# Reading the interface between a minibinder and a DNA alkylation repair protein

The starting design is a 63-residue minibinder, two helices joined by a loop, that lies against a DNA alkylation repair protein from Bacteroidota.

Target: MEAKHLICEALKDSGNLVHRIQMEQYLRNQFAFLGVMSTRRKEILRQLKKRYLDTLNPQQKRKLVASLWAEEHREYQLFALDWMKKWNAQDYLETDIEFFEGLILQKPWWDTVDIFAPNLVGKYAKRFPKKMRAVLKRWENHRSYWLRRSCLIFQLRYRRETDLELLQHFVHSLAQEKEFFIQKAIGWSLREVSKWNPVWVQHVVLQEQLEGLARREALKYVQ

Starting design: MDEKFRRLNKLFKRLAELMDKIIEEARKSGGNSPEVVKLDEEIDEVMDEIERLYNELVDEDDR

Predicted complex (target, then binder):
């Protein structure tokens, strides 16, 4: 596959030992890195996209993403995410949410999930709202806290289009979880709303009796 | 330059240690505990210092 070969070659050629060590330490040595900074990774995407990626049909695109996701080094997953962020939501397939779910659950950590959920899941939810509502009911109770976290953060980029009732539902449903990444996601999602609707956030913190991490984070910019 | 990279590596290692601690403590005592909040404050301080040193390295590189 010519496109995959070109991506692999460009990423390997751009690796840096010092950056590799820093990136691996930052993610608690869970993932191997080549040491490619995000600016260089995005430049490689710009260089390859029109000639080698835009020419792929929908099935070929998803096959290539899956192949990149299977690669050992983290930059391959991050490159795939940078690329998928450029996909038009009108070209999304209704079945793409199952594909996204599979990728989220494969090698999950905050570096990929926090890009995936607000950018890709968020666009999907606007394109297929009825399907996504059914999916969110399942994710809310899923054994993976990365899918539960995604319920909280998929609306992060919606600003005033955020469905506040839906967000509060997930805050209520997940408020008692002891998982650090859930408590921080509660706080983070509320903090983003507080940038334009701080009064509502203050009410939610009181109504849901949020304390500790979630409260601290939600009210970070609220006086 | 080499000293700033060494400091960054130590800060990344410290951040990883704090993340392990806060994840474990949250599972034991919940997100409400004073211990978890104190760890979160410490994480914020480390993240701020990482950002400050990173910005200094970018400036020194004069790009």
């Amino acid at each position: 596959m010519e496109a995959k070969h070109l991506i692999c070659e460009a990423l390997k050629d751009s690796g840096n030992l010092v950056h590799r060590i820093q990136m691996e330490q930052y993610l608690r040595n869970q993932f191997a890195f080549l040491g490619v900074m995000s600016t260089r990774r995005k430049e490689i995407l710009r260089q390859l996209k029109k000639r080698y990626l835009d020419t792929l049909n929908p099935q070929q695109k998803r096959k290539l993403v899956a192949s990149l996701w299977a690669e050992e080094h983290r930059e391959y997953q991050l490159f795939a995410l940078d690329w998928m962020k450029k996909w038009n939501a009108q070209d999304y397939l209704e079945t793409d949410i199952e594909f996204f779910e599979g990728l989220i659950l494969q090698k999950p950590w905050w570096d990929t999930v926090d890009i995936f959920a607000p950018n890709l899941v968020g666009k999907y939810a606007k394109r297929f709202p009825k399907k996504m509502r059914a999916v969110l009911k399942r994710w809310e109770n899923h054994r993976s806290y990365w899918l539960r976290r995604s319920c909280l953060i998929f609306q992060l980029r919606y600003r005033r289009e955020t469905d506040l009732e839906l967000l509060q539902h997930f805050v209520h449903s997940l408020a008692q979880e002891k998982e650090f990444f859930i408590q921080k996601a509660i706080g983070w999602s509320l903090r983003e709303v507080s940038k334009w609707n701080p009064v509502w956030v203050q009410h939610v913190v009181l109504q849901e009796q949020l304390e500790g991490l979630a409260r601290r984070e939600a009210l970070k910019y609220v006086q | 330059m080499d000293e700033k990279f060494r400091r960054l590596n130590k800060l990344f290692k410290r951040l990883a240690e704090l993340m392990d601690k806060i994840i474990e403590e949250a599972r034991k005592s919940g997100g409400n505990s004073p211990e978890v909040v104190k760890l979160d404050e410490e994480i914020d301080e480390v993240m701020d210092e990482i950002e400050r040193l990173y910005n200094e390295l970018v400036d020194e590189d004069d790009r």

All structures and outcomes here are computed, with no measured affinities behind them.

Binder helix 1 runs along the target's Q22, Y26 and R28, then reaches its F180 and F181. The loop meets target E211 and L213. Helix 2 returns past target K184 and R216 to M37. Each mutant is built from, and compared with, the best design so far: the incumbent.

## Helix 2, the loop and the N-terminus

What happens with F5Y in helix 1 and D40E in helix 2?

Prediction: The effect is strongly negative. Binder F5 only grazes target Q22, whereas D40 forms salt bridges with target K184 and R216, rests on L213 and sits near the like-charged E217. The mutant has no reliable pose. Glutamate keeps the charge but may be too long here, though this pair alone cannot assign the blame.

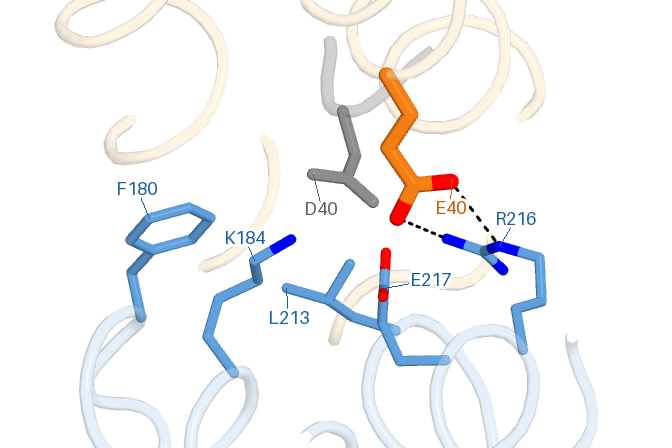
D40E near target K184, L213, R216 and E217, with the old side chain gray, the new one orange and target residues blue. Dashes in these pictures mark polar contacts in a single prediction; some don't hold up in repeat predictions, and the text doesn't count them.

Does Y54W, late in helix 2, make a difference?

Prediction: The effect is neutral, and the incumbent stays. Both rings lie against target M37, so the larger one apparently adds little.

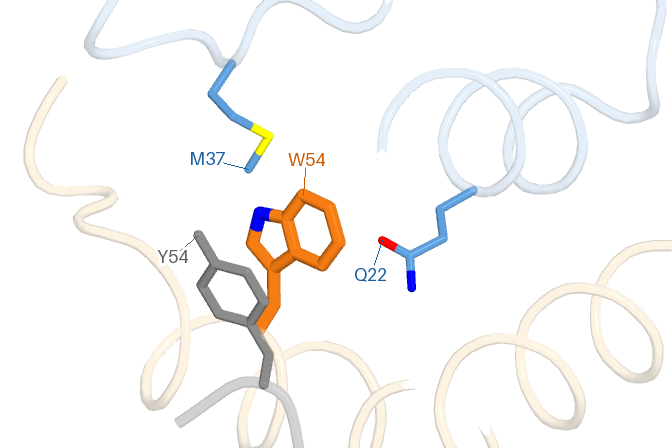
Y54W beside target Q22 and M37.

What does F5Y do alone?

Prediction: Its effect is neutral, and it is not kept. Tyrosine brushes target Q22 just as phenylalanine does. This points to D40E as the likely trouble in the earlier pair.

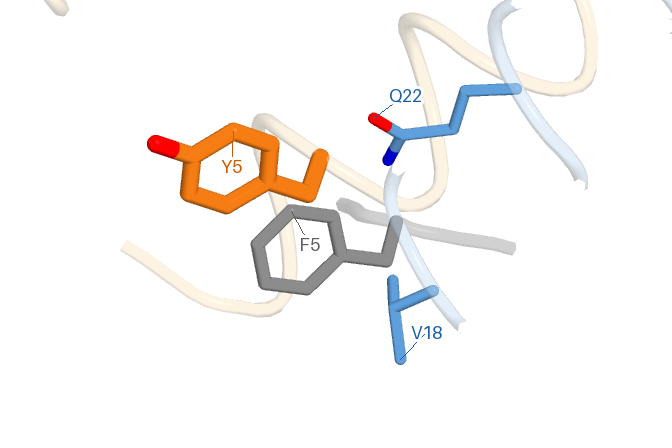
F5Y beside target V18 and Q22.

How does G31Y fare in the loop?

Prediction: The effect is negative. Binder G31 makes a backbone-to-backbone hydrogen bond with target L213, and the mutant cannot be placed with confidence. Glycine may permit a turn, or a close approach, that tyrosine cannot.

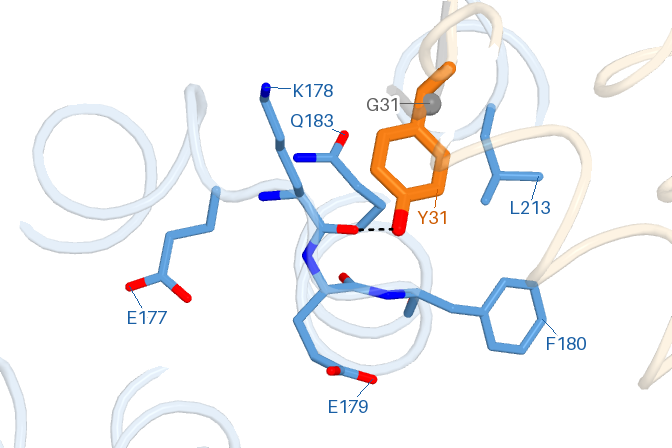
G31Y near target E179, F180, Q183 and L213.

What follows from D40K with E41R in helix 2?

Prediction: A large negative effect. Binder D40 pairs with target K184 and R216, and E41 lightly touches R216. No dependable pose emerges. Long, positive side chains plausibly crowd and repel this basic patch, but neither replacement is tested alone.

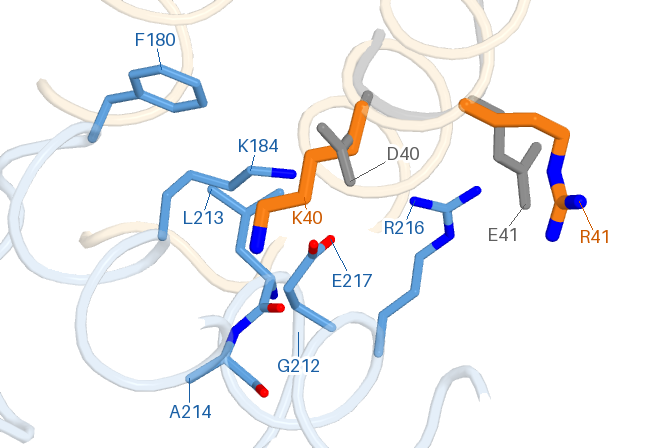
D40K and E41R, laid onto the earlier design's pose, near target K184, R216 and E217.

## The face of helix 1

What do F12N and A16F do together?

Prediction: Their effect is strongly negative. In the incumbent, F12 lies against target Q22 and Y26, and A16 against target R28. The mutant's placement is uncertain. Losing nonpolar surface at 12, adding bulk at 16, or both could be responsible.

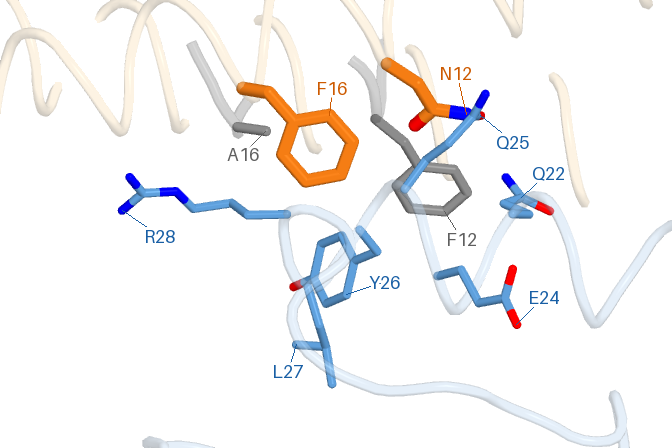
F12N and A16F near target Q22, Q25, Y26 and R28.

How about A16L with R27I?

Prediction: The effect is negative, by a wide margin, and the pose is unresolved. Leucine needs more room beside target R28 than alanine does, and isoleucine cannot make binder R27's salt bridge to target E179. Either could matter.

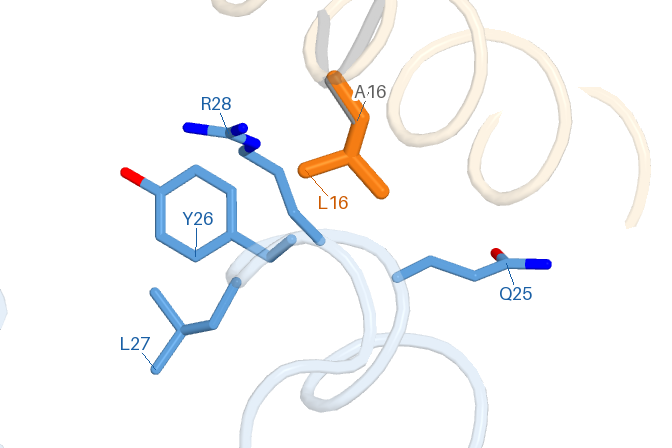
A16L, laid onto the earlier design's pose, near target Y26 and R28.

What is the result of A26L?

Prediction: A negative effect. Binder A26 sits against target F180, and with leucine no trustworthy pose is found. A nonpolar side chain should suit an aromatic neighbor, so size is the likelier problem.

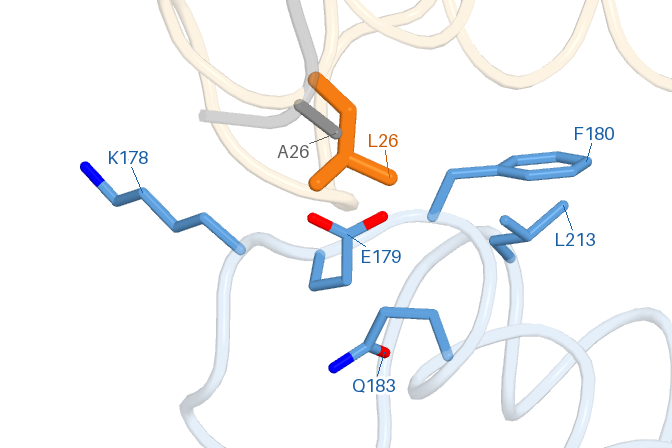
A26L near target K178, E179 and F180.

What does A16Y do by itself?

Prediction: The effect is large and negative, with no convincing pose. This mutant isolates position 16, and suggests that the space alanine occupies against target R28 cannot take a ring.

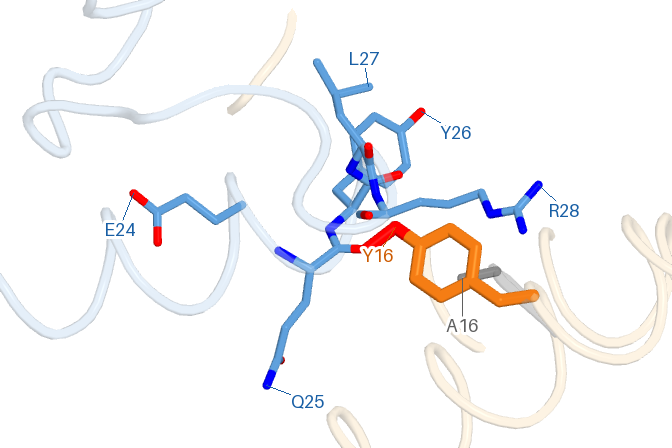
A16Y near target Q25, Y26 and R28.

How do A16V and R27Q compare with the incumbent?

Prediction: The effect is negative, and placement is unreliable. Valine adds modest bulk beside target R28 and favors helices less than alanine, while glutamine lacks the charge to pair with target E179. Their shares cannot be separated, but every enlargement of position 16 has accompanied a setback.

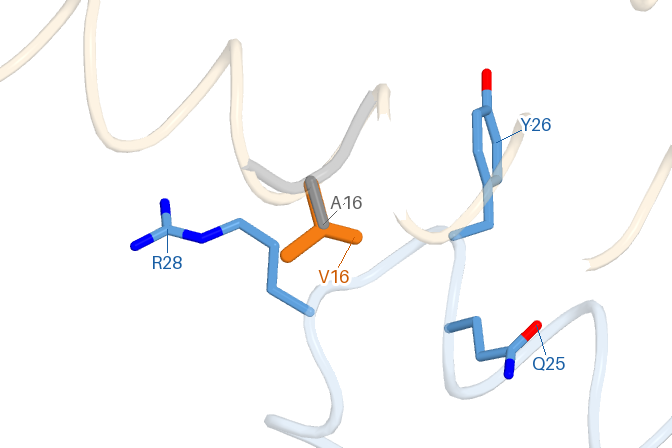
A16V, laid onto the earlier design's pose, near target Q25, Y26 and R28.

What happens with I22E?

Prediction: The effect is negative. Binder I22 leans on target F180, and the mutant has no well-defined pose. A carboxylate is probably a poor partner for that ring, since burying it means giving up water.

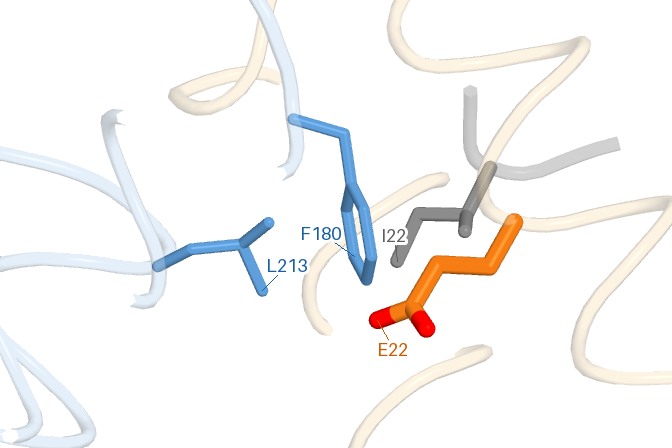
I22E near target F180 and L213.

What comes of L8V with F12L?

Prediction: The effect is strongly positive, and this mutant becomes the incumbent. V8 skims target Q22 as L8 did, and L12 keeps the contacts with target Q22 and Y26. Farther away, binder R27 gains a backbone-to-backbone hydrogen bond with target K178, and D40 settles against target K184. Smaller nonpolar side chains may let the binder seat better, but the nearly unchanged local contacts do not explain the gain, and neither replacement can claim it alone.

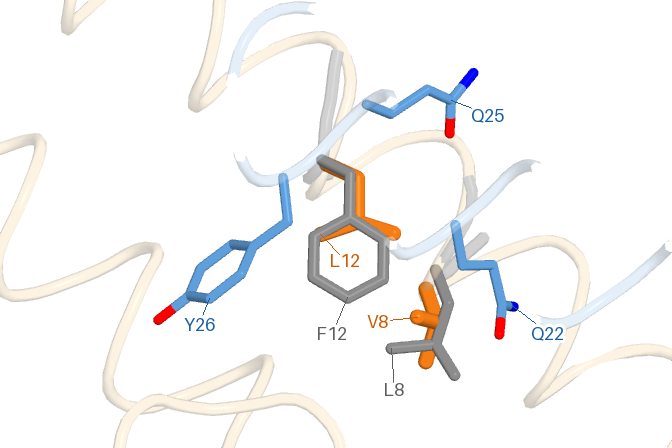
L8V and F12L near target Q22, Q25 and Y26.

## The two rims and the patch around target F180

What is the combined result of M19Y, A26S and Y54W?

Prediction: The net effect is neutral, so none is carried forward. Binder M19 contacts target F180 and F181, whereas Y19 lies on target R28 and hydrogen-bonds to W110. S26 has only a light touch on target K178 and F180. W54 spreads from target M37 onto Q22, M23 and Y26, with a hydrogen bond to Q22. Meanwhile, binder I23 leaves both target phenylalanines and R27 loses its backbone bond. Gains and losses seem to cancel.

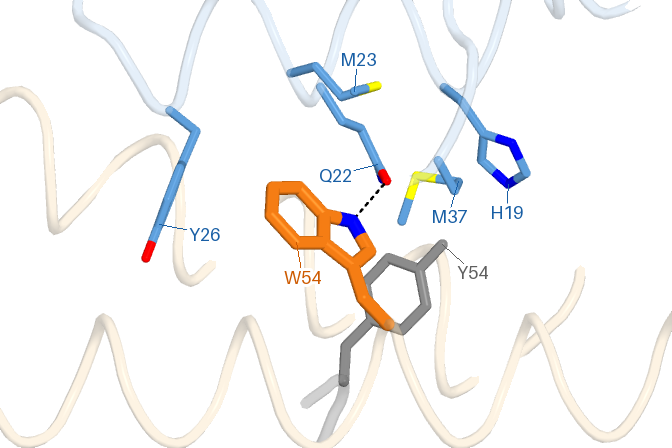
Y54W near target Q22, M23, Y26 and M37.

How does the set I22V, N32K and E35L fare?

Prediction: Its effect is positive, and all three pass into the new incumbent. V22 stays on target F180. In the loop, K32 still lies against target E211 but lacks asparagine's hydrogen bond. Position 35, in helix 2, has no lasting target contact before or after. Binder M19, V37 and D40 gain packing on target R28, L213 and F180, respectively, while binder I23 loses target F180 and D44 loses its salt bridge to target K220. Lysine may suit the acidic E211, but no single replacement can be credited.

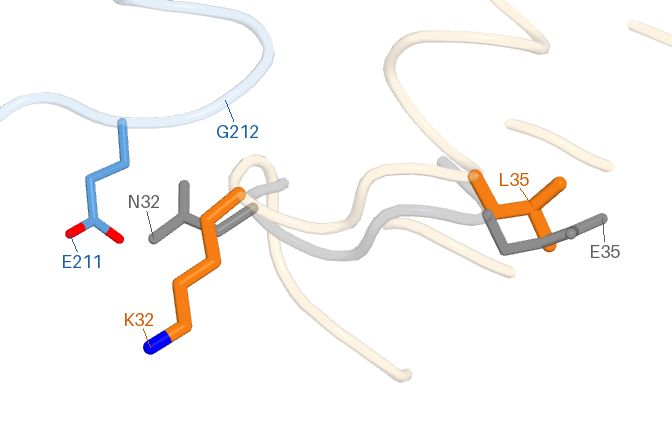
N32K and E35L near target E211 and G212.

What does D40S do?

Prediction: The effect is positive, making this mutant the incumbent. Serine gives up the salt bridges to target K184 and R216, but hydrogen-bonds to K184, remains against F180 and L213, and removes the like charge near E217. Elsewhere, binder K32 gains a salt bridge to target E211, while binder M19 loses target F180 and V58 loses target Y26 and W110. Taken with the glutamate and lysine mutants, this suggests that a short polar side chain matters more here than charge.

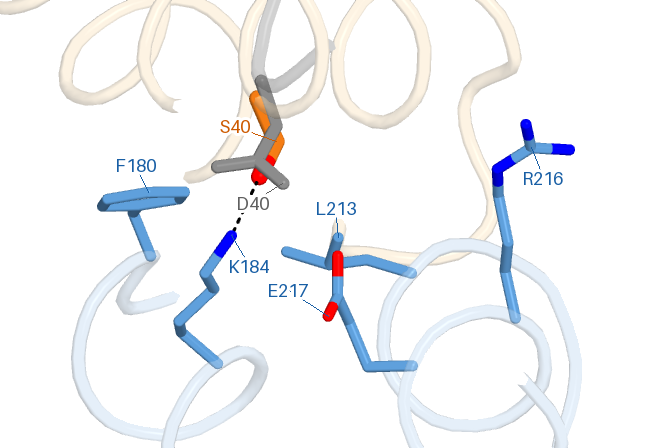
D40S near target F180, K184, L213, R216 and E217.

What do I23L, A26S and D61E achieve together?

Prediction: A neutral effect, and the incumbent holds. L23 reaches target F180 as well as F181. S26 stays on target F180 and hydrogen-bonds to the backbone at K178 and F180. E61 bonds to target H19, where aspartate had no steady partner. However, binder M19 loses target F181, and R27 loses its backbone bond to target K178 and its packing on E179. New hydrogen bonds need not improve a design when other contacts give way.

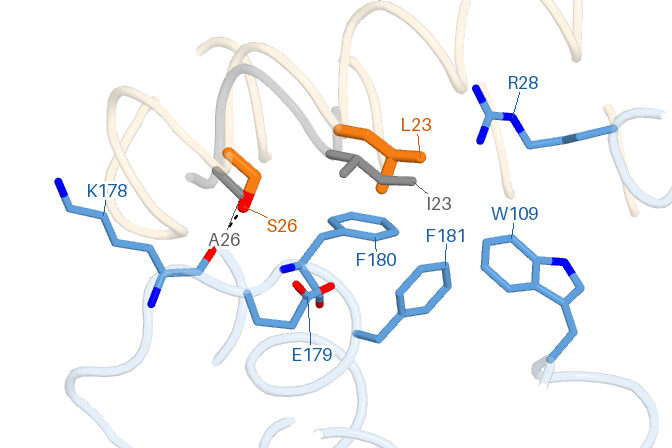
I23L and A26S near target K178, E179, F180 and F181.

What happens with F5I and Y54V?

Prediction: The effect is neutral, and neither is kept. Binder F5, now resting on target V18, becomes an isoleucine that just reaches target Q22. Y54, against target Q22 and M37, becomes a valine that grazes M37. Losing both rings without a clear cost suggests that this rim contributes little.

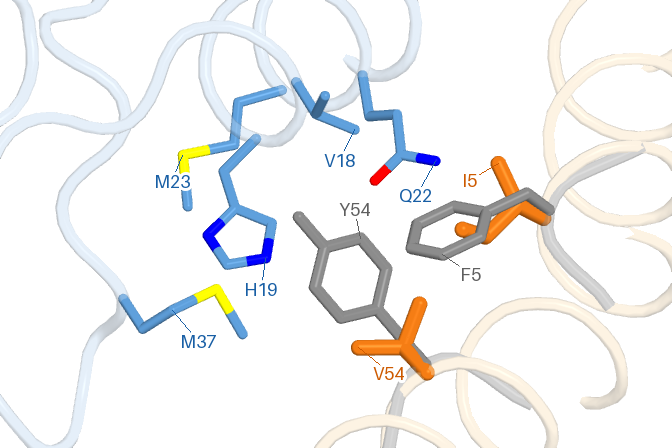
F5I and Y54V near target V18, Q22 and M37.

## What this target wants

The best design carries L8V, F12L, I22V, N32K, E35L and D40S. It is predicted to be far better than the start, with a confidently modelled interface.

Final design: MDEKFRRVNKLLKRLAELMDKVIEEARKSGGKSPLVVKLSEEIDEVMDEIERLYNELVDEDDR

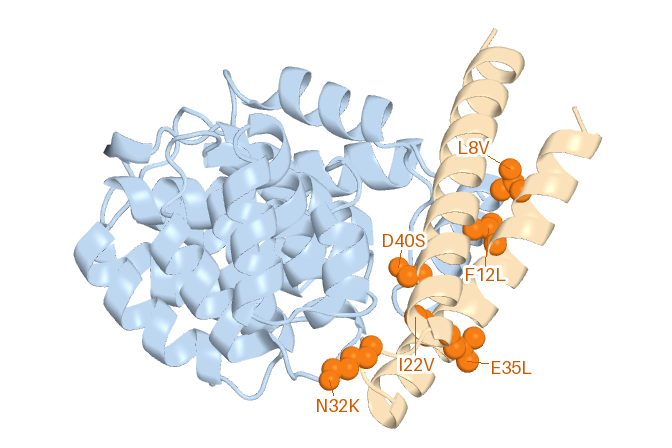
The whole final complex, with the target pale blue, the binder pale orange and side chains that differ from the start as orange spheres.

The predictions favor moderately sized nonpolar side chains along binder helix 1: L12 and L15 against target Y26, and M19, V22 and I23 against the target's F180 and F181 patch. They favor keeping binder positions 16 and 26 small, and glycine at 31, where the loop's backbone meets target L213. Binder position 40 does best with a short, neutral hydrogen-bonding side chain facing target K184.

The final model also pairs binder D20, R27, K32, E41 and D44 with target R28, E179, E211, R216 and K184, respectively, though none of these pairs is tested alone. Binder positions 5 and 54 appear tolerant. The predictions argue against bulk at binder positions 16, 26 and 31, an acid at 22, and long charged side chains at 40.